# A nanobody for bacterial proteasome subunit alpha

Our target is bacterial proteasome subunit alpha: MLEEPYRWVEAINNRREYVEDQLASGSPVVGTTYADGVLLLTATPGPRKLFEVYDEIAFAAVGHPADIEKLRKAVIDIAHLEGFNLSANDVTLQRLVSFGIGPLMKAAFDELFRSPFVARVLMAELDPDGGGDAFFTIDADGSFAQSGGVAAISGNTESAQAMTAQLQETSPELPLDQALGAALEVWGLGRLTLDARDGDREVPSAEAVRDFLKGGLQGLTVEAAVLDRDRAAKSKFRLLTAEQLAEPLASYFEV

Our starting nanobody, numbered sequentially like the target: QVQLVESGGGLVQTGDSLRLSCAASGRTSSILIMGWFRQAPGKERELVAAIRWSSGSTYYADFAKGRFTISRDNAKNMLYLRMSSLKPEDTAVYYCAALSRATGPGYLGVKMYWGQGTQVTVSS

Here is the predicted structure of the unmutated complex.
């Protein structure tokens, strides 16, 4: 009896280490508030990572593409079921996380003969009236945290914390083009710090991040999406055009 | 996707002129901006000149103004850098870079591409 609980804790810790090792090189995702809503930004060699879940709710993740797709579909299904059984206005990010994706990820993580979801999730909800935009981050073990205004996920906790600290110093009132530039620098900070293995490393300077970005985007596709408060459709989710995304990168060409 | 190949580098003397070329191939209709960067030994890569592909708007670093000219030939998918009045401090590997559209199933994005570089050496 005592031996079973002790071995269960050891097995859970090994499982957590496994997932963290699998995520260690994952490309960061930036979430922030800007003048007209919520901005999400990432860069990836693989499939897209920024998705709509519901009218005012978006989803992004770091991890294995197949697990991310399973989680994305599950959250969409939960949101539609909630909207059908209650009403569209009752579909909220807090409910989707607390009663949906959080328990789902925890259940998979606790079942030791089942593969866990190798993923970290960032979800955002737009407040149509402003001031109440919200983010949740969900770890592979189903633990989650709410924040207002900014959030980040990355391949490790230290990188995500550095990203969040820098985002907290960024104005939530920036116009989109400036918010994109700031978000790209936060992504670069997160990517640059992923190889930092101890907490004694200094936070890279803005110049070091800019120098890193010049070469560090080779082979990657930069993508961004917004939850746009001023959009005239029910869905507030919009992928940014290549022209909009090019402007912050154009600064490296100074044109 | 987009491939960039530089040419035209070499050994020249102080005061000479040289023209670098960059051939773009692949999805060249997706190119938004192209530019030249250089990297001298022990130094960081620095922008030399750039051009917006559609409008033709240009930028030059201070050290390049009056000596270097960036130009493009959209029909041939070529980027050029004409360098005149060359100095030993212009010695570097010169890289072509492009910022382009990237599209895929269900998303929009941008990508940055780099060439392999071409060596320019300016002797005293």
């Amino acid at each position: 009896m005592l031996e079973e609980p002790y071995r269960w804790v050891e097995a859970i810790n090994n499982r957590r280490e496994y997932v963290e090792d699998q995520l260690a090189s994952g490309s960061p995702v930036v979430g922030t508030t800007y003048a007209d809503g919520v901005l999400l930004l990432t860069a990836t060699p693989g499939p897209r990572k920024l998705f709509e879940v519901y009218d005012e709710i978006a989803f992004a993740a770091v991890g294995h593409p197949a697990d991310i797709e399973k989680l994305r579909k599950a959250v969409i299904d939960i949101a539609h079921l909630e909207g059908f059984n209650l009403s569209a206005n009752d579909v909220t990010l807090q409910r989707l996380v607390s009663f949906g994706i959080g328990p789902l990820m925890k259940a998979a993580f606790d079942e030791l003969f089942r593969s866990p979801f190798v993923a970290r999730v960032l979800m955002a909800e737009l407040d149509p009236d402003g001031g109440g935009d919200a983010f949740f981050t969900i770890d592979a073990d189903g633990s989650f945290a709410q924040s207002g205004g900014v959030a980040a996920i990355s391949g490790n906790t230290e990188s995500a914390q550095a990203m969040t600290a820098q985002l907290q110093e960024t104005s939530p009132e920036l116009p989109l083009d400036q918010a994109l530039g700031a978000a790209l620098e936060v992504w670069g900070l997160g990517r640059l710090t992923l190889d930092a293995r101890d907490g004694d490393r200094e936070v890279p300077s803005a110049e070091a991040v800019r120098d890193f970005l010049k070469g560090g985007l080779q082979g990657l596709t930069v993508e961004a999406a917004v939850l746009d408060r001023d959009r005239a459709a029910k869905s507030k989710f919009r992928l940014l055009t290549a022209e909009q995304l090019a402007e912050p990168l154009a600064s490296y060409f100074e044109v | 996707q987009v491939q960039l190949v530089e040419s035209g580098g070499g050994l020249v003397q102080t005061g000479d002129s040289l023209r670098l070329s960059c051939a773009a191939s692949g999805r060249t209709s997706s190119i938004l901006i192209m530019g030249w960067f250089r990297q001298a030994p022990g130094k960081e890569r620095e922008l030399v000149a750039a051009i917006r592909w559609s409008s033709g708007s240009t930028y030059y670093a201070d050290f390049a103004k009056g000596r270097f000219t960036i130009s493009r030939d959209n029909a041939k998918n070529m980027l050029y850098l004409r360098m005149s009045s060359l100095k030993p401090e212009d010695t570097a590997v010169y890289y072509c870079a492009a910022l382009s559209r990237a599209t895929g199933p269900g998303y929009l994005g941008v990508k940055m591409y780099w060439g392999q570089g071409t060596q320019v050496t300016v002797s005293s």

All structures and binding effects here are predictions, so experiments might show otherwise.

## CDR2 and the target's tail

We begin with lysine in place of the binder's Thr58 and arginine in place of Tyr59. Thr58 grazes the target's last residue, Val255, and Tyr59 rests against its Glu254. According to the prediction, this mutant is far worse at holding the target than the starting design, which remains our reference. It has no reliable placement, so contacts can't tell us why.

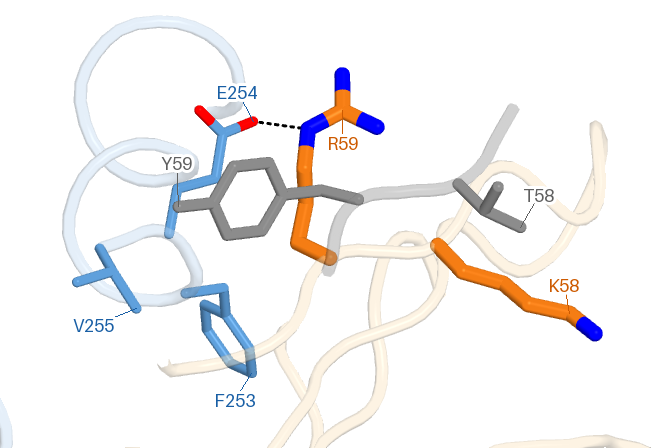
Lysine in place of Thr58 and arginine in place of Tyr59 by Glu254 and Val255, with old side chains gray, new ones orange and target residues blue. Throughout, dashed lines are the polar contacts of just the one model drawn; a bond that most other predictions lack is treated as absent in the text.

## CDR3 along the target's strand and helix

Next, we put alanine in place of Tyr107 and methionine in place of Val110. Tyr107 touches target Thr221. Val110 makes a backbone-to-backbone hydrogen bond with target Val222 and nestles among that residue, Ala242, Leu245 and Ala246. Against the reference, predicted binding is far weaker. No clear pose emerges; methionine may be too long here, though either change could be responsible.

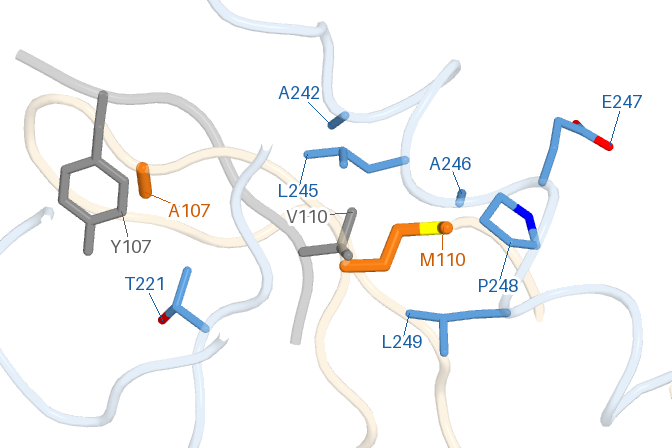
Alanine in place of Tyr107 and methionine in place of Val110, overlaid on the reference pose by target Thr221 and Leu245.

Now take glutamate in place of Gly109, which brushes target Thr221, Val222, Ala242 and Leu245, and isoleucine in place of the snugly seated Val110. The computed outcome is strongly negative for binding. The model can't settle on a complex, perhaps because this stretch lacks room for extra atoms.

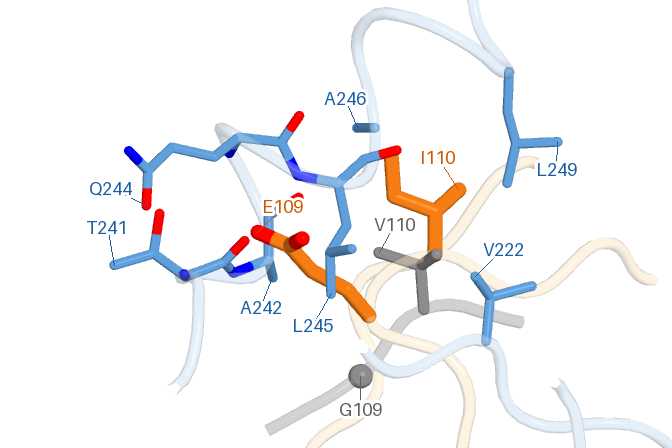
Glutamate in place of Gly109 and isoleucine in place of Val110, overlaid on the reference pose by target Val222 and Leu245.

What about asparagine in place of Arg101? The arginine lies against target Ala242 and forms a salt bridge with Glu243. This mutant is predicted to stick less well than the reference. Its pose is uncertain, but a short, neutral side chain can't keep that bridge, which plausibly explains the loss.

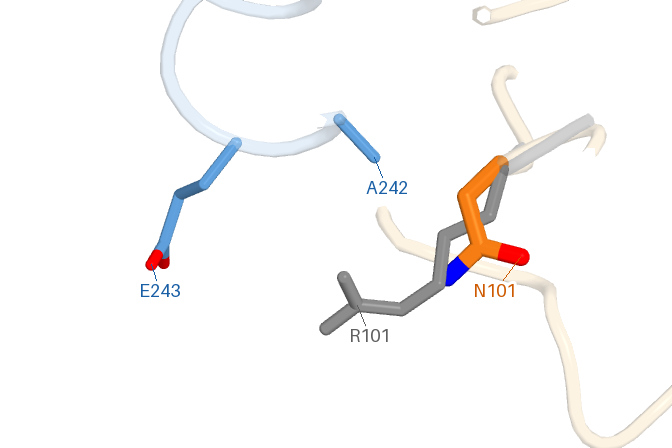
Asparagine in place of Arg101, by target Ala242 and Glu243.

## The loops around the tail and strand

Back in CDR2, we try lysine in place of Tyr59, the neighbor of target Glu254. The modelled interface is likely far worse than the reference's. We get no trustworthy pose, but this lone change suggests that a positive charge can't replace the ring, even beside a glutamate.

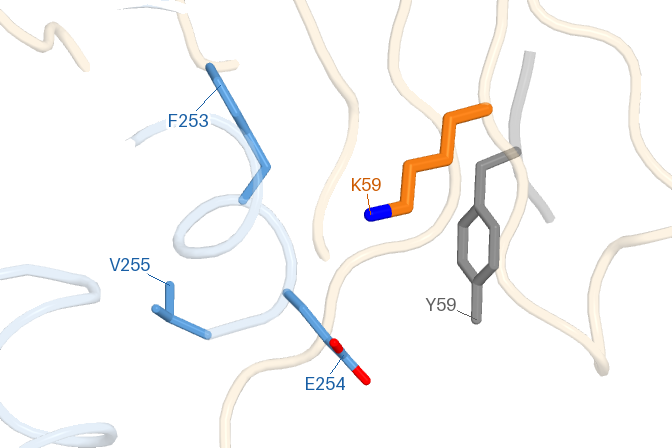
Lysine in place of Tyr59, by target Phe253, Glu254 and Val255.

Consider lysine in place of Ala102 and arginine in place of Pro105. Ala102 sits against target Thr221, while Pro105 has no lasting contact. The model says this pair weakens the interface. With the placement unresolved, we can only suspect crowding at 102 or a loop loosened by losing proline.

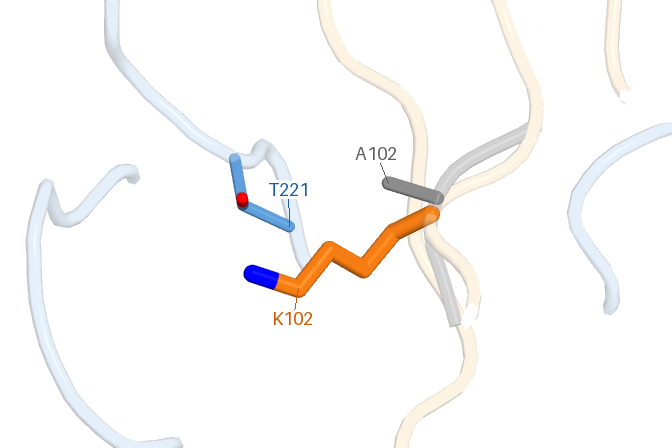
Lysine in place of Ala102, by target Thr221.

Here we have phenylalanine in place of Ile33 and proline in place of Thr58. Ile33, in CDR1, meets target Ala250, Phe253 and Val255; Thr58 just reaches Val255. By the prediction, this binder holds the target far less well. No dependable complex appears. The ring might be too bulky, or proline might distort CDR2.

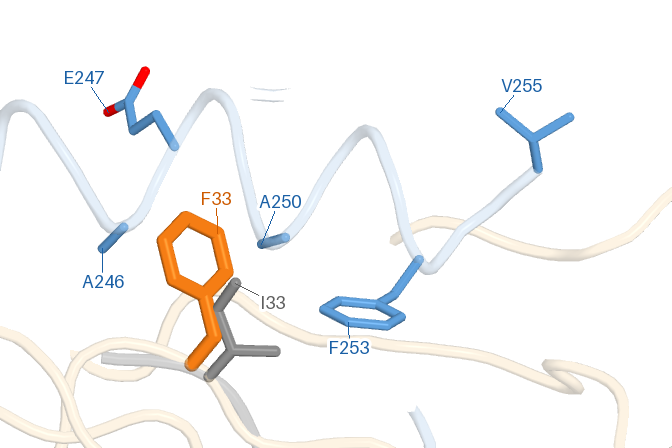
Phenylalanine in place of Ile33, by target Ala250, Phe253 and Val255.

Then comes histidine in place of Gly35 with proline in place of Gly109. Gly35 skims target Phe253, and Gly109 lightly touches the patch around target Val222. Compared with the reference, expected binding is much weaker. There is no firm pose to inspect, but glycine allows tight spaces and unusual backbone angles, and either site may need that.

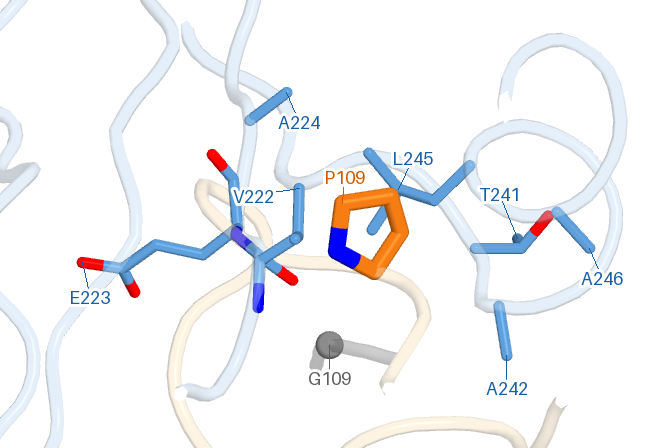
Proline in place of Gly109, overlaid on the reference pose by target Val222, Ala242 and Leu245.

## The base and middle of CDR3

Let's put valine in place of Ala97 and glutamate in place of Thr103. Ala97 contacts target Phe253, whereas Thr103 has no regular partner on the target. The computed effect on binding is positive, so both changes enter the reference. Val97 still meets Phe253, Glu103 makes no steady contact, and binder Trp114 loses its hydrogen bond to the backbone of target Lys214. Valine may fill the hydrophobic space better, but we can't separate the two changes.

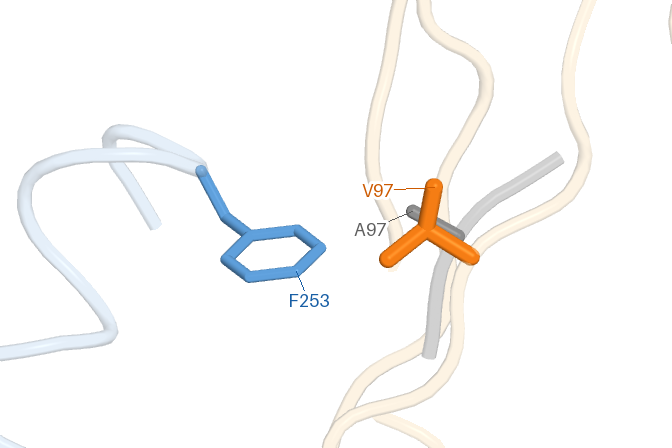
Valine in place of Ala97, by target Phe253.

We go on to alanine in place of Met34 and arginine in place of Tyr107. Met34 hardly reaches target Phe253, and in this reference Tyr107 has no stable contact. The mutant is predicted to stick better than the reference, and we keep both changes. Ala34 has no steady contact, while Arg107 hydrogen-bonds to the backbone of target Gly46 and lies against Arg48 and Thr221. Arginine's long reach is a plausible reason, although Ala34 could contribute indirectly.

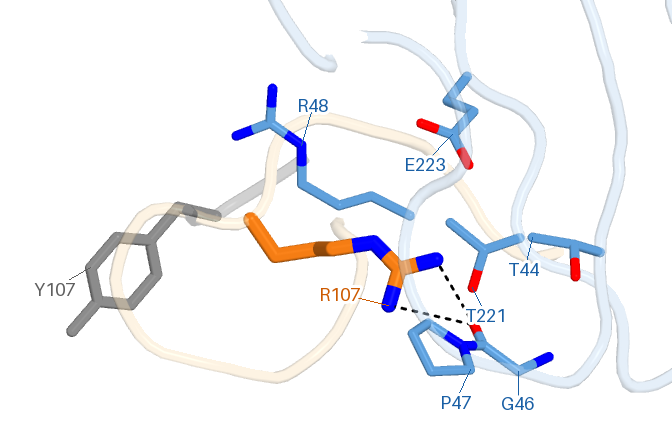
Arginine in place of Tyr107, by target Gly46, Arg48 and Thr221.

Now try tyrosine in place of Lys111, which leans on target Leu220. The computed interface is likely worse than the reference's, so lysine stays. Tyr111 touches target Gly219, Leu220 and Thr221; binder Arg45 gains a hydrogen bond to target Gln218, and Arg107 reaches target Pro47. These added contacts don't explain the decline.

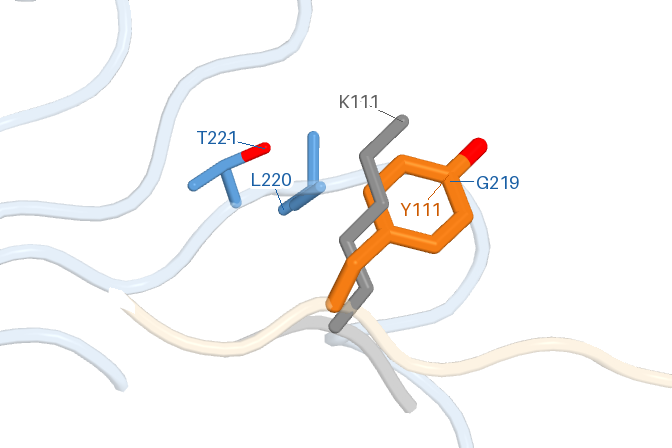
Tyrosine in place of Lys111, by target Gly219, Leu220 and Thr221.

## Around the target's Glu247 and nearby loops

We turn to glutamine in place of Arg52 and glycine in place of Leu108. Arg52 forms a salt bridge with target Glu247, touches Val255 and hydrogen-bonds to its backbone. Leu108 rests on target Leu239 and Leu240. The model says the interface is about as strong as before, and the reference stands.

Gln52 hydrogen-bonds to Glu247, and Gly108 only grazes the target. Binder Leu32 and Ile33 pick up target Ala246, and Leu99 picks up Ala250, while binder Ile33, Leu47 and Ala50 leave Phe253. Gains and losses may cancel.

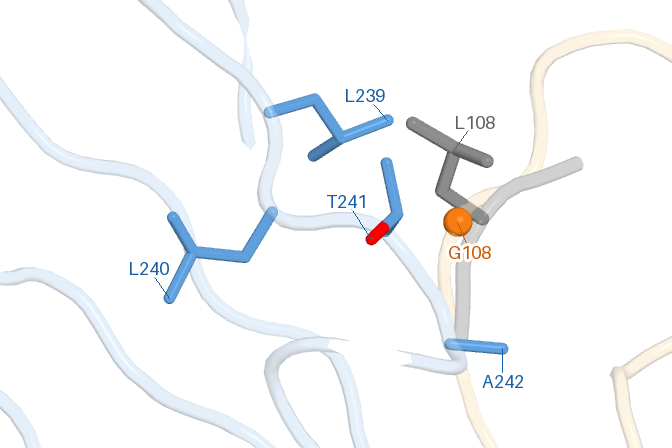
Glycine in place of Leu108, by target Leu239 and Leu240.

Suppose we use histidine in place of Arg52 and leucine in place of Arg107. The first arginine holds target Glu247 and Val255, the second Gly46, Arg48 and Thr221. The prediction makes this binder far worse at holding the target, so we keep neither change. It can't be placed confidently; losing both arginines' polar contacts may be too costly.

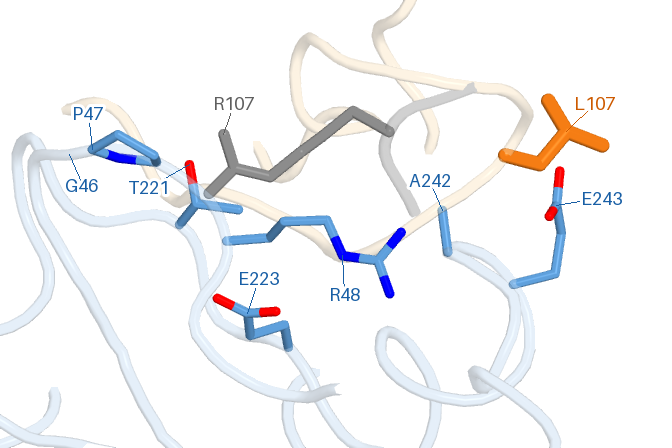
Leucine in place of Arg107, overlaid on the reference pose by target Gly46, Arg48 and Thr221.

And tyrosine in place of Arg52, that same partner of target Glu247 and Val255? Against the reference, predicted binding is stronger, and we carry the change forward. Tyr52 hydrogen-bonds to Glu247 and lies against it. Binder Leu32 and Ile33 again gain target Ala246, and Leu99 gains Ala250; Ile33 leaves Ala250 and Phe253, and Leu47 leaves Phe253. The salt bridge seems dispensable, perhaps because tyrosine offers both a hydroxyl and a broad packing surface.

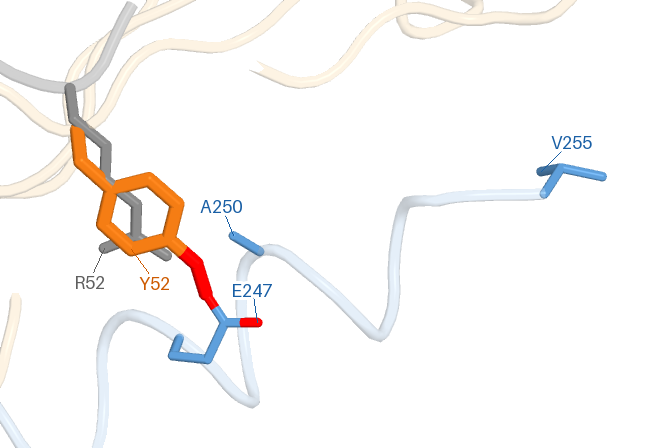
Tyrosine in place of Arg52, by target Glu247, Ala250 and Val255.

## The whole interface

Our best design carries Ala34, Tyr52, Val97, Glu103 and Arg107. It is predicted to bind far better than the start, with moderate confidence in the modelled interface.

Here is its sequence: QVQLVESGGGLVQTGDSLRLSCAASGRTSSILIAGWFRQAPGKERELVAAIYWSSGSTYYADFAKGRFTISRDNAKNMLYLRMSSLKPEDTAVYYCVALSRAEGPGRLGVKMYWGQGTQVTVSS

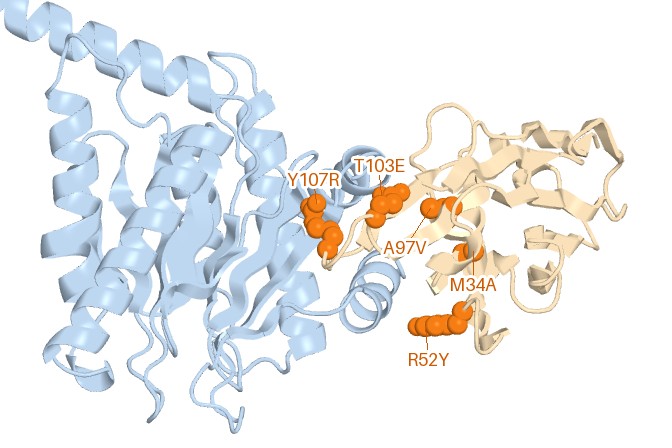
The final complex, with the target pale blue, the binder pale orange and changed side chains as orange spheres.

So what does this target want? The predictions favor a CDR3 that pairs its backbone with target Val222 through a compact valine at 110, with glycine beside it. They favor arginine at 101 for target Glu243, lysine over tyrosine at 111, and probably arginine at 107 to reach target Gly46. In CDR2, they favor tyrosines at 52 and 59, against target Glu247 and Glu254.

Hydrophobic side chains complete the modelled interface: binder Leu32, Ile33 and Leu99 gather around target Ala246, Met112 meets target Leu217 and Phe253, and Trp114 lies against target Lys214 and Gln218.

The predictions argue against positive charge at 59 and asparagine at 101. Larger side chains at 33, 35, 102, 109 and 110 also look risky, though that evidence comes only from paired changes.